# Mutating an antibody Fv against a salmonid S100-B-like protein

The target is protein S100-B-like isoform X2, from Salmoninae.

Target sequence: MTDLESSLATIMEVFHRYAEKEGDKHKLKKSELKDLINEELPALTGQVKDQATMDSLMESLDTDGDSELDFQEFMTFVTMKSCDVYP

Starting Fv, numbered sequentially along each chain: VH: EVKLQQSGAELVKPGASVKLSCTASGFTSPFAIMHWVKQRPGQGLEWIGRILLPYLNTKYDPKFQGKATITVDMYSNIAYLRLTSLTSEDTAVYYCGRWEAFDLSFLWGAGTTVTVSS VL: DIELTQSPSSVPVTLGESVSISCRSSTSFPPDDENVKLYWFLQRPGQSPQLLIYYNTYRASGVSDRFSGSGSGTDFTLRISRVEAGDFGVYYCLQKYRTLYTFGSGTKLEIK

Folding the sequences together gives this model.
């Protein structure tokens, strides 16, 4: 398994670990995303404590209006934030 | 900060199509939602639809399905509203609006007047 | 389809008075673990709308604390204390429900 493949597997593992805390293990709720960001991505995002910011982020990322993120939506967030921080 | 500049007024004939533009300038974020809004003379605001910038995913009010098409050129940061099969009912001011997710702000363009006249 | 009905449709107000504007949804908002996606805008004569309140209760940056939003379920209220000359115009609520947004019918605030 290459470094890239291993990195992708790790991302999927982290996503599923936070999604499995409550409810649907294939989607992140707002609270699970907040925890993931603050615990796993503090260098990328800083600490996100404000509920209005989390609601706003979810509104911009939630394509089907179920207030949850699937893995593809989560990867879009990570990719866009990474390119913003690490050009 | 972020500013929205809309294209100029349009005078068009019934049955034609028109494409309106809304250019975002300043420090913009990819985590944004672009909206298009219609206001007929002397009337209230009608939501046409929106595009989520992260995915370019669009949704429209059922009344505008088939009438309106929203697109974005991500490189130039220009949102577009295309209106087809124009009638006198389409005579209105058309606004773009932009929700910036991390700024918690809803910004508005100055509006573009479309006049459909035979 | 969601309908947002604002009442009153017009209200004459004396400077310095306080006033409340209602926004009523035909469908109850989801009460889950997120803020109600309800916005309030003011459109002054001949101008673009301006954001006052987002997510029902949060004031937009630079907006006076004379403006406050409240409500839940199907009934939402914008309160304006000590009305000033710059407050006259038409007020609109905007609600997100699932993937769609809907404007309220509007309330015109005019000088008495």
């Amino acid at each position: 398994m290459t470094d890239l493949e291993s990195s992708l597997a790790t991302i999927m593992e982290v996503f599923h670990r936070y999604a499995e805390k409550e409810g649907d293990k294939h989607k992140l709720k707002k609270s699970e995303l907040k925890d993931l960001i603050n615990e796993e991505l503090p260098a990328l995002t800083g600490q996100v404590k404000d509920q209005a910011t989390m609601d706003s982020l979810m509104e911009s990322l939630d394509t089907d209006g179920d207030s949850e993120l699937d893995f593809q939506e989560f990867m879009t967030f990570v990719t866009m934030k990474s390119c913003d921080v690490y050009p | 900060e972020v500013k929205l500049q809309q294209s100029g007024a349009e005078l068009v004939k019934p049955g034609a199509s028109v494409k309106l533009s809304c250019t975002a300038s300043g420090f913009t974020s990819p985590f944004a939602i672009m909206h298009w809004v219609k206001q007929r003379p002397g009337q209230g605001l009608e939501w046409i639809g929106r595009i989520l910038l992260p995915y370019l995913n669009t949704k429209y009010d059922p009344k505008f399905q088939g009438k309106a098409t929203i697109t974005v050129d991500m490189y130039s940061n220009i949102a577009y509203l295309r209106l087809t099969s124009l009638t006198s009912e389409d005579t209105a001011v058309y606004y773009c609006g932009r929700w910036e997710a991390f700024d918690l702000s809803f910004l508005w363009g100055a509006g573009t007047t479309v006049t459909v006249s035979s | 389809d969601i309908e947002l009905t604002q009442s009153p449709s017009s209200v004459p107000v004396t400077l310095g008075e306080s006033v409340s504007i209602s926004c009523r949804s035909s469908t109850s908002f989801p009460p889950d673990d997120e803020n109600v996606k309800l916005y309030w805008f003011l459109q002054r004569p001949g101008q673009s709308p301006q954001l006052l309140i987002y997510y029902n209760t949060y004031r937009a940056s630079g907006v006076s604390d004379r403006f406050s939003g409240s409500g839940s379920g199907t009934d939402f209220t914008l309160r304006i204390s000590r009305v000033e000359a710059g407050d006259f115009g038409v007020y609109y609520c905007l609600q997100k429900y699932r993937t769609l947004y809907t404007f309220g019918s509007g309330t015109k605030l005019e000088i008495k």

All structures and binding outcomes here are computational predictions, and none has been measured.

## 1. Heavy F31L / light T99R

Heavy Phe31, in CDR-H1, rests against the target's hydrophobic Leu61, Phe77 and Met80, while light Thr99, in CDR-L3, touches its Asp64. Swapping them for leucine and arginine gives a large predicted loss. The complex cannot be modelled reliably, so the cause is unclear, and the starting design stands.

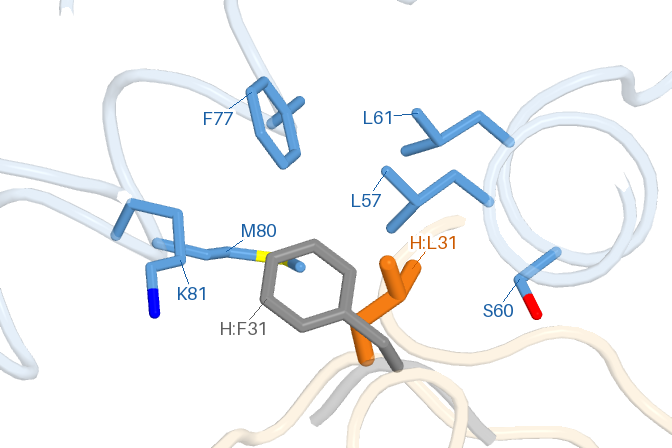
Heavy F31L near target Leu61, Phe77 and Met80, with the old side chain gray, the new one orange and target residues blue. Here and below, any dashes link polar atoms that lie close in one sampled model; the text follows the consensus of the predictions, so the two can differ.

## 2. Heavy F31I/Y55N

This candidate changes heavy Phe31 along with heavy Tyr55, a CDR-H2 residue that lies against the target's Leu61, Thr63, Glu73 and Thr76 and hydrogen-bonds to Glu73 and the Leu61 backbone. It ranks better and becomes the best design so far.

Heavy Ile31 touches only Phe77, and heavy Asn55 keeps just the backbone bond. Having fewer contacts does not explain the gain, though two aromatic rings may have crowded this surface.

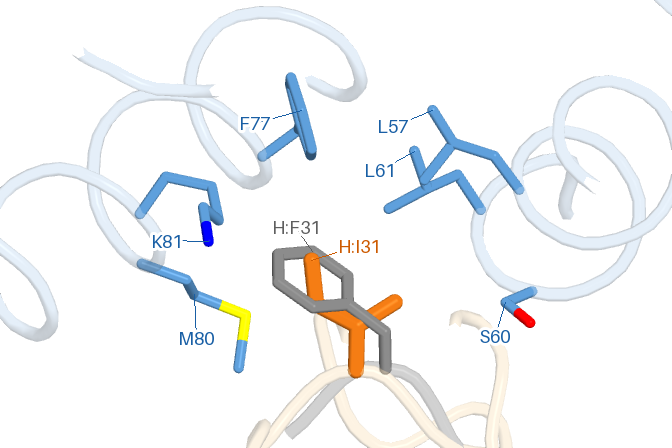
Heavy F31I beside target Leu61, Phe77 and Met80.

## 3. Light Y58V/Y101D

Light Tyr58, in CDR-L2, touches the target's Ala52, and light Tyr101, in CDR-L3, hydrogen-bonds to its Glu59. Replacing both is predicted to diminish binding, so the tyrosines stay.

Neither new residue holds a steady contact, although light Lys96 gains a salt bridge to Glu59. Valine is probably too short, and aspartate may be repelled by the glutamate.

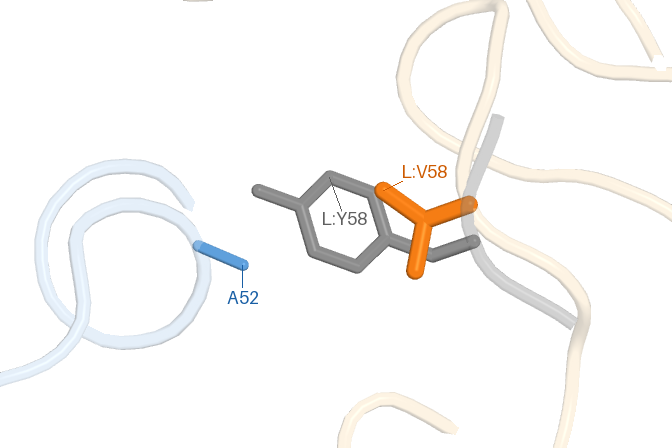
Light Y58V with target Ala52.

## 4. Heavy L52I

Heavy Leu52, in CDR-H2, sits against the target's Ser60 and Thr63. Isoleucine is its isomer, yet predicted affinity decreases sharply, and leucine is retained.

Heavy Ile52 reaches only Thr63, and heavy Pro54 and Asn55 both lose their hold on the target's Leu61. Branching closer to the backbone seems to shift the loop.

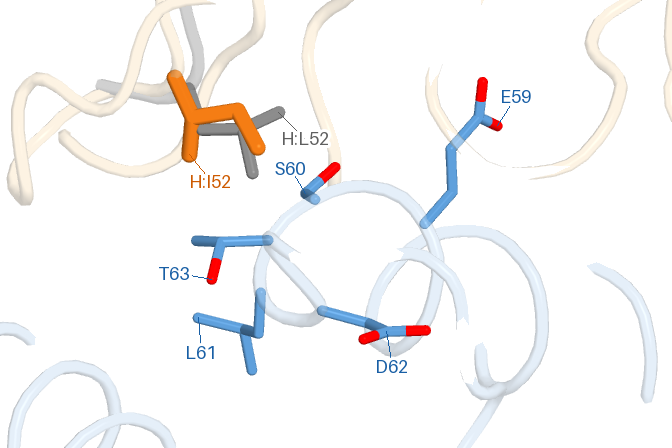
Heavy L52I alongside target Ser60, Leu61 and Thr63.

## 5. Light Y55H

Light Tyr55, in CDR-L2, lies across Ala52, Asp55 and Ser56 on a target helix, hydrogen-bonding to Glu59 and the Ser56 backbone. The histidine version is a poorer predicted binder and is dropped.

It keeps the Glu59 bond but loses Ala52 and the backbone bond, while light Asn35 loosens its grip on the target's Asp55. The smaller ring apparently cannot span this stretch of helix.

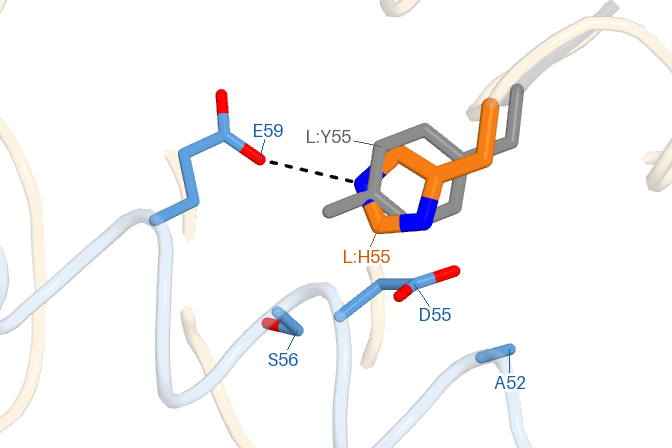
Light Y55H facing target Ala52, Asp55, Ser56 and Glu59.

## 6. Heavy N57L / light Y39V

Heavy Asn57, in CDR-H2, contacts the target's Thr63, and light Tyr39, in CDR-L1, hydrogen-bonds to its Glu59. The candidate ranks worse and is set aside.

Heavy Leu57 still meets Thr63, but light Val39 has no steady partner, and heavy Asn55 loses its backbone bond. Removing a hydrogen-bond donor from Glu59 is a plausible cost, though either mutation could be responsible.

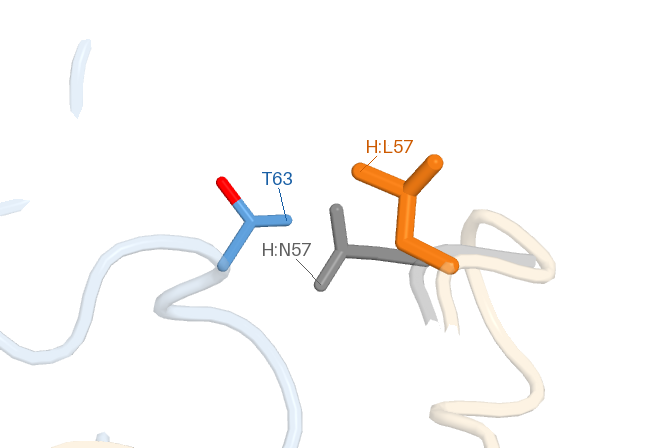
Heavy N57L next to target Thr63.

## 7. Heavy I31F/N55F

Heavy Ile31 touches the target's Phe77, and heavy Asn55 bonds to its Leu61 backbone. Putting phenylalanine at both positions brings a predicted loss, so neither is kept.

Heavy Phe31 spreads over the target's Leu57, Leu61, Phe77, Met80 and Lys81. Heavy Phe55 covers Leu61, Thr63, Glu73 and Thr76, but its side chain cannot hydrogen-bond. As candidate 2 suggested, rings at both positions add contact without an apparent benefit.

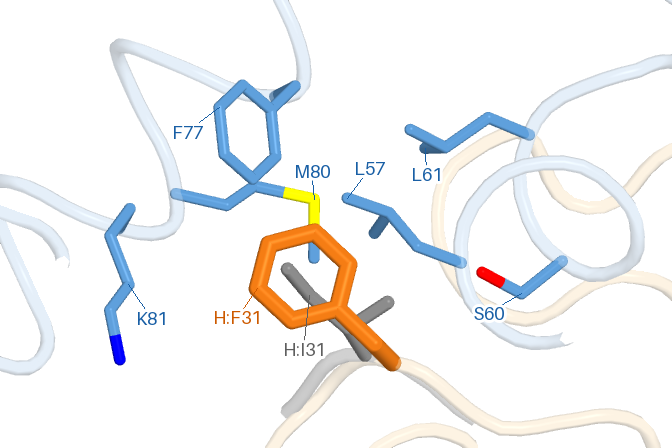
Heavy I31F among target Leu57, Leu61, Phe77, Met80 and Lys81.

## 8. Heavy I33F/F102Y

Heavy Ile33, in CDR-H1, rests on the target's Glu59 and Ser60, and heavy Phe102, in CDR-H3, on its Thr53. Enlarging both is predicted to diminish binding greatly, and the pair is discarded. No dependable binding mode emerges, so a shortage of room for the ring or the hydroxyl is only a guess.

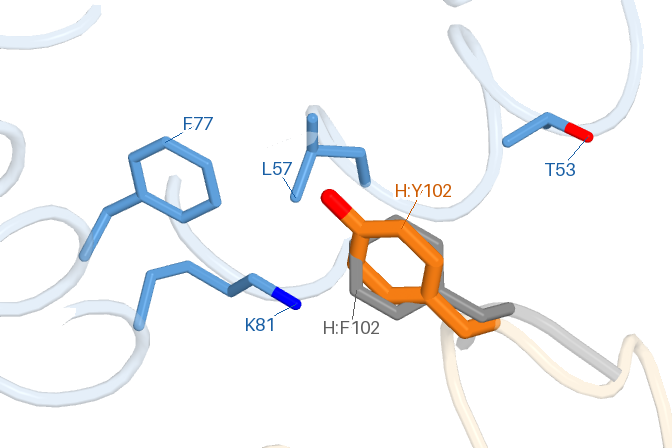
Heavy F102Y near target Thr53, Leu57 and Phe77.

## 9. Heavy N55R / light Y55N

These mutations replace heavy Asn55, bonded to the target's Leu61 backbone, and light Tyr55, which spans its helix from Ala52 to Glu59. The candidate ranks far worse and goes no further. Its placement on the target is uncertain. Asparagine presumably covers even less helix than histidine did, but the arginine may also contribute.

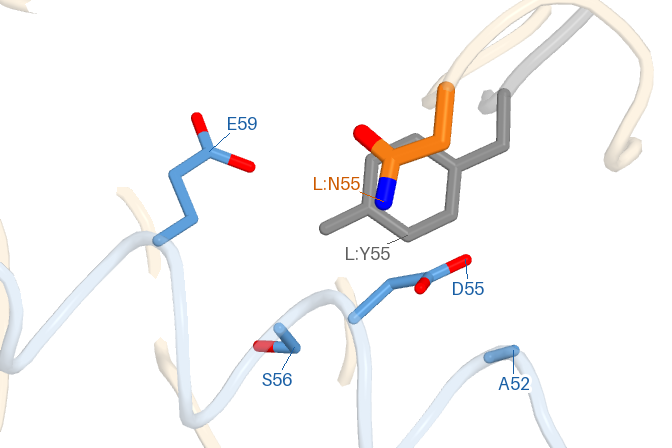
Light Y55N with target Ala52, Asp55, Ser56 and Glu59.

## 10. Heavy A101G / light Y55W

Heavy Ala101, in CDR-H3, hydrogen-bonds through its backbone to the target's Ser56, a residue that light Tyr55 also grips. Predicted affinity decreases steeply, so both originals remain.

There is no trustworthy model to inspect. Glycine could make the loop too flexible, and tryptophan is bulkier than tyrosine and lacks its hydroxyl.

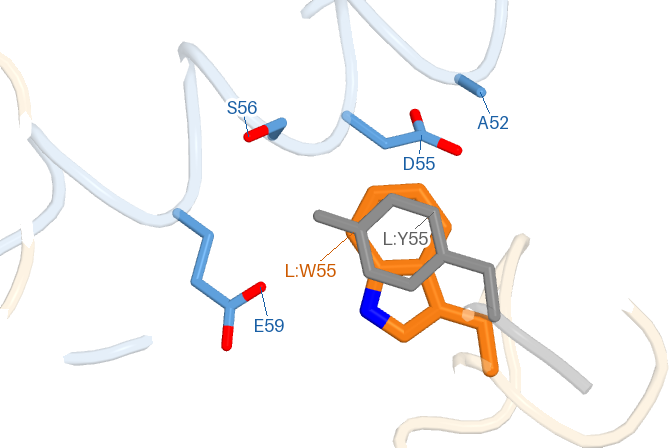
Light Y55W opposite target Ala52, Asp55, Ser56 and Glu59.

## 11. Heavy L52P/L104F

Heavy Leu52 contacts the target's Ser60 and Thr63, while heavy Leu104, in CDR-H3, contacts its Ala52. The result is a much poorer predicted binder, which is not kept.

The Fv finds no convincing fit. Position 52 has already proved sensitive, so proline may distort CDR-H2, although the phenylalanine's effect cannot be separated out.

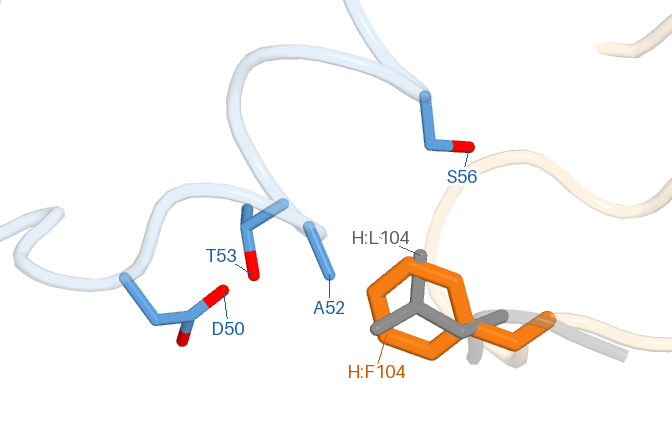
Heavy L104F near target Ala52, Thr53 and Ser56.

## 12. Heavy P30T / light Y39K

Heavy Pro30, in CDR-H1, touches the target's Met80, and light Tyr39 hydrogen-bonds to its Glu59. Together these mutations are predicted to boost binding, making this the best design so far.

Heavy Thr30 keeps the Met80 contact, and light Lys39 forms a salt bridge with Glu59. Light Asn35 loses its side-chain bond to the target's Asp55. The charge pairing is an attractive explanation for the gain, but threonine may help too.

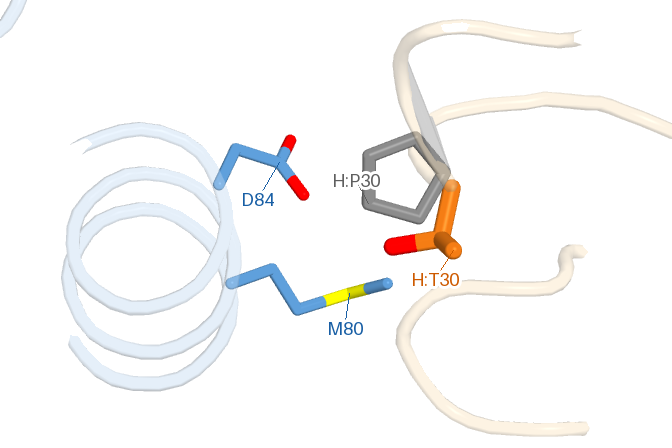
Heavy P30T beside target Met80 and Asp84.

## 13. Heavy N55V / light Y54D

Heavy Asn55 bonds to the target's Leu61 backbone, whereas light Tyr54, a framework residue, only grazes its Ala52. A large predicted loss follows, and both mutations are dropped.

The modelled arrangement is too uncertain to show why. Valine gives up a polar side chain, and aspartate brings negative charge toward an already acidic helix.

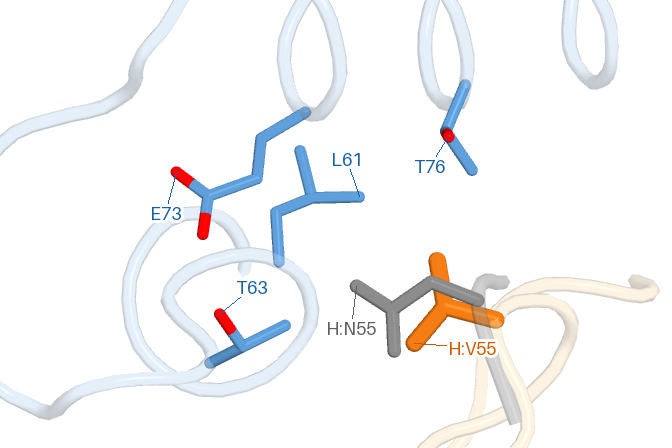
Heavy N55V near target Leu61, Thr63, Glu73 and Thr76.

## 14. Light V36I

Light Val36, in CDR-L1, touches the target's Asp55. With isoleucine there, predicted binding is essentially unchanged, and valine stays.

Light Ile36 makes no lasting contact, and heavy Asn55 loses its backbone bond. Neither interaction appears decisive here.

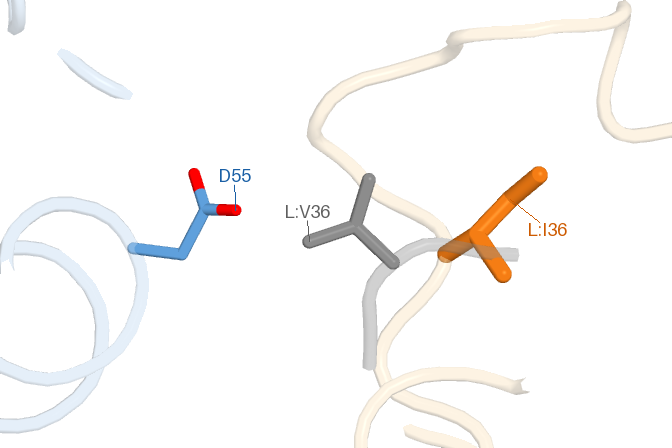
Light V36I with target Asp55.

## 15. Heavy N55K / light K39Y

This candidate alters heavy Asn55, bonded to the target's Leu61 backbone, and reverts light Lys39, the salt-bridge partner of its Glu59. It ranks far worse, leaving candidate 12 in place.

Heavy Lys55 lies against the target's Thr63 and Gln72 instead, heavy Pro54 slips off Leu61, and light Tyr39 offers Glu59 only a hydrogen bond. The shifted loop and the lost charge pair may both matter.

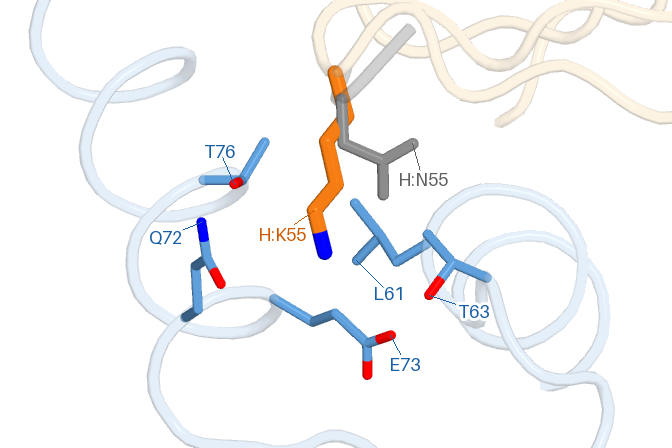
Heavy N55K near target Leu61, Thr63 and Gln72.

## 16. Heavy P54Y

Heavy Pro54, in CDR-H2, rests on the target's Leu61 and Met80. Tyrosine here yields a predicted gain and is carried forward.

Heavy Tyr54 gives up Met80 but lies against Leu61, Glu73, Thr76 and Phe77, and takes over the bond to the Leu61 backbone. Heavy Asn55 now hydrogen-bonds to the target's Thr63, and heavy Arg50 to that residue's backbone. The ring does much of what the original heavy Tyr55 did, probably from a better position, since it also reaches Phe77.

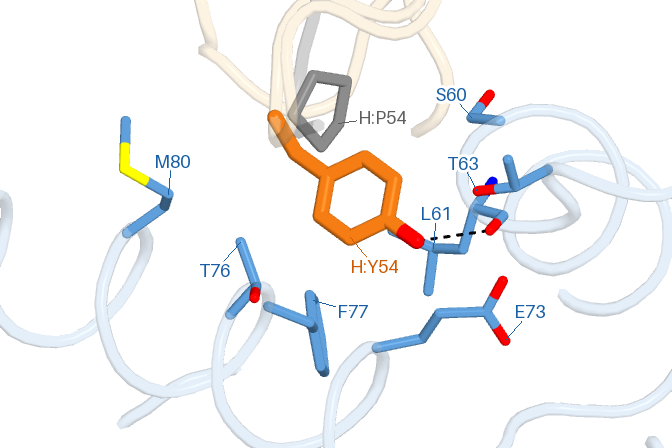
Heavy P54Y among target Leu61, Thr63, Glu73, Thr76 and Phe77.

## The resulting design

Candidate 16 is the best overall, carrying heavy P30T/F31I/P54Y/Y55N and light Y39K. It ranks far better than the start, and its interface is predicted with confidence.

Final sequence: VH: EVKLQQSGAELVKPGASVKLSCTASGFTSTIAIMHWVKQRPGQGLEWIGRILLYNLNTKYDPKFQGKATITVDMYSNIAYLRLTSLTSEDTAVYYCGRWEAFDLSFLWGAGTTVTVSS VL: DIELTQSPSSVPVTLGESVSISCRSSTSFPPDDENVKLKWFLQRPGQSPQLLIYYNTYRASGVSDRFSGSGSGTDFTLRISRVEAGDFGVYYCLQKYRTLYTFGSGTKLEIK

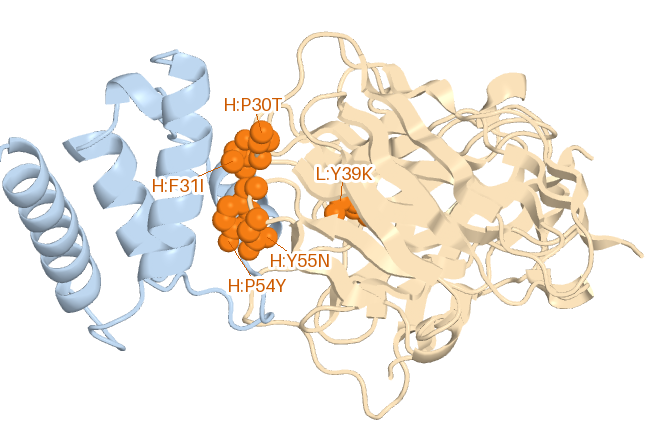
The final complex, with the target pale blue, the binder pale orange and side chains that differ from the start as orange spheres.

## What the predictions favor for this target

On the target's hydrophobic Leu61, Phe77 and Met80 patch, the predictions favor a tyrosine at heavy 54, which supplies both a ring and a hydrogen bond. Its preferred companions are the smaller heavy Thr30, Ile31 and Asn55, though these were only tested in paired mutations. Heavy Asn55 and Arg50 provide polar partners for the target's Thr63 loop.

The target's Glu59 appears to want positive charge and hydrogen-bond donors, supplied by light Lys39, Tyr55 and Tyr101. Along the same helix, heavy Trp99 and the heavy Ala101 backbone bond to Ser56, while heavy Phe102 and Leu104 cover Ala52, Thr53 and Leu57.

Single mutations argue for keeping leucine at heavy 52 and tyrosine at light 55. Paired mutations argue, less firmly, against acidic residues near the Glu59 helix, rings at both heavy 31 and 55, long basic side chains or valine at heavy 55, and extra bulk at heavy 33, 102 and 104.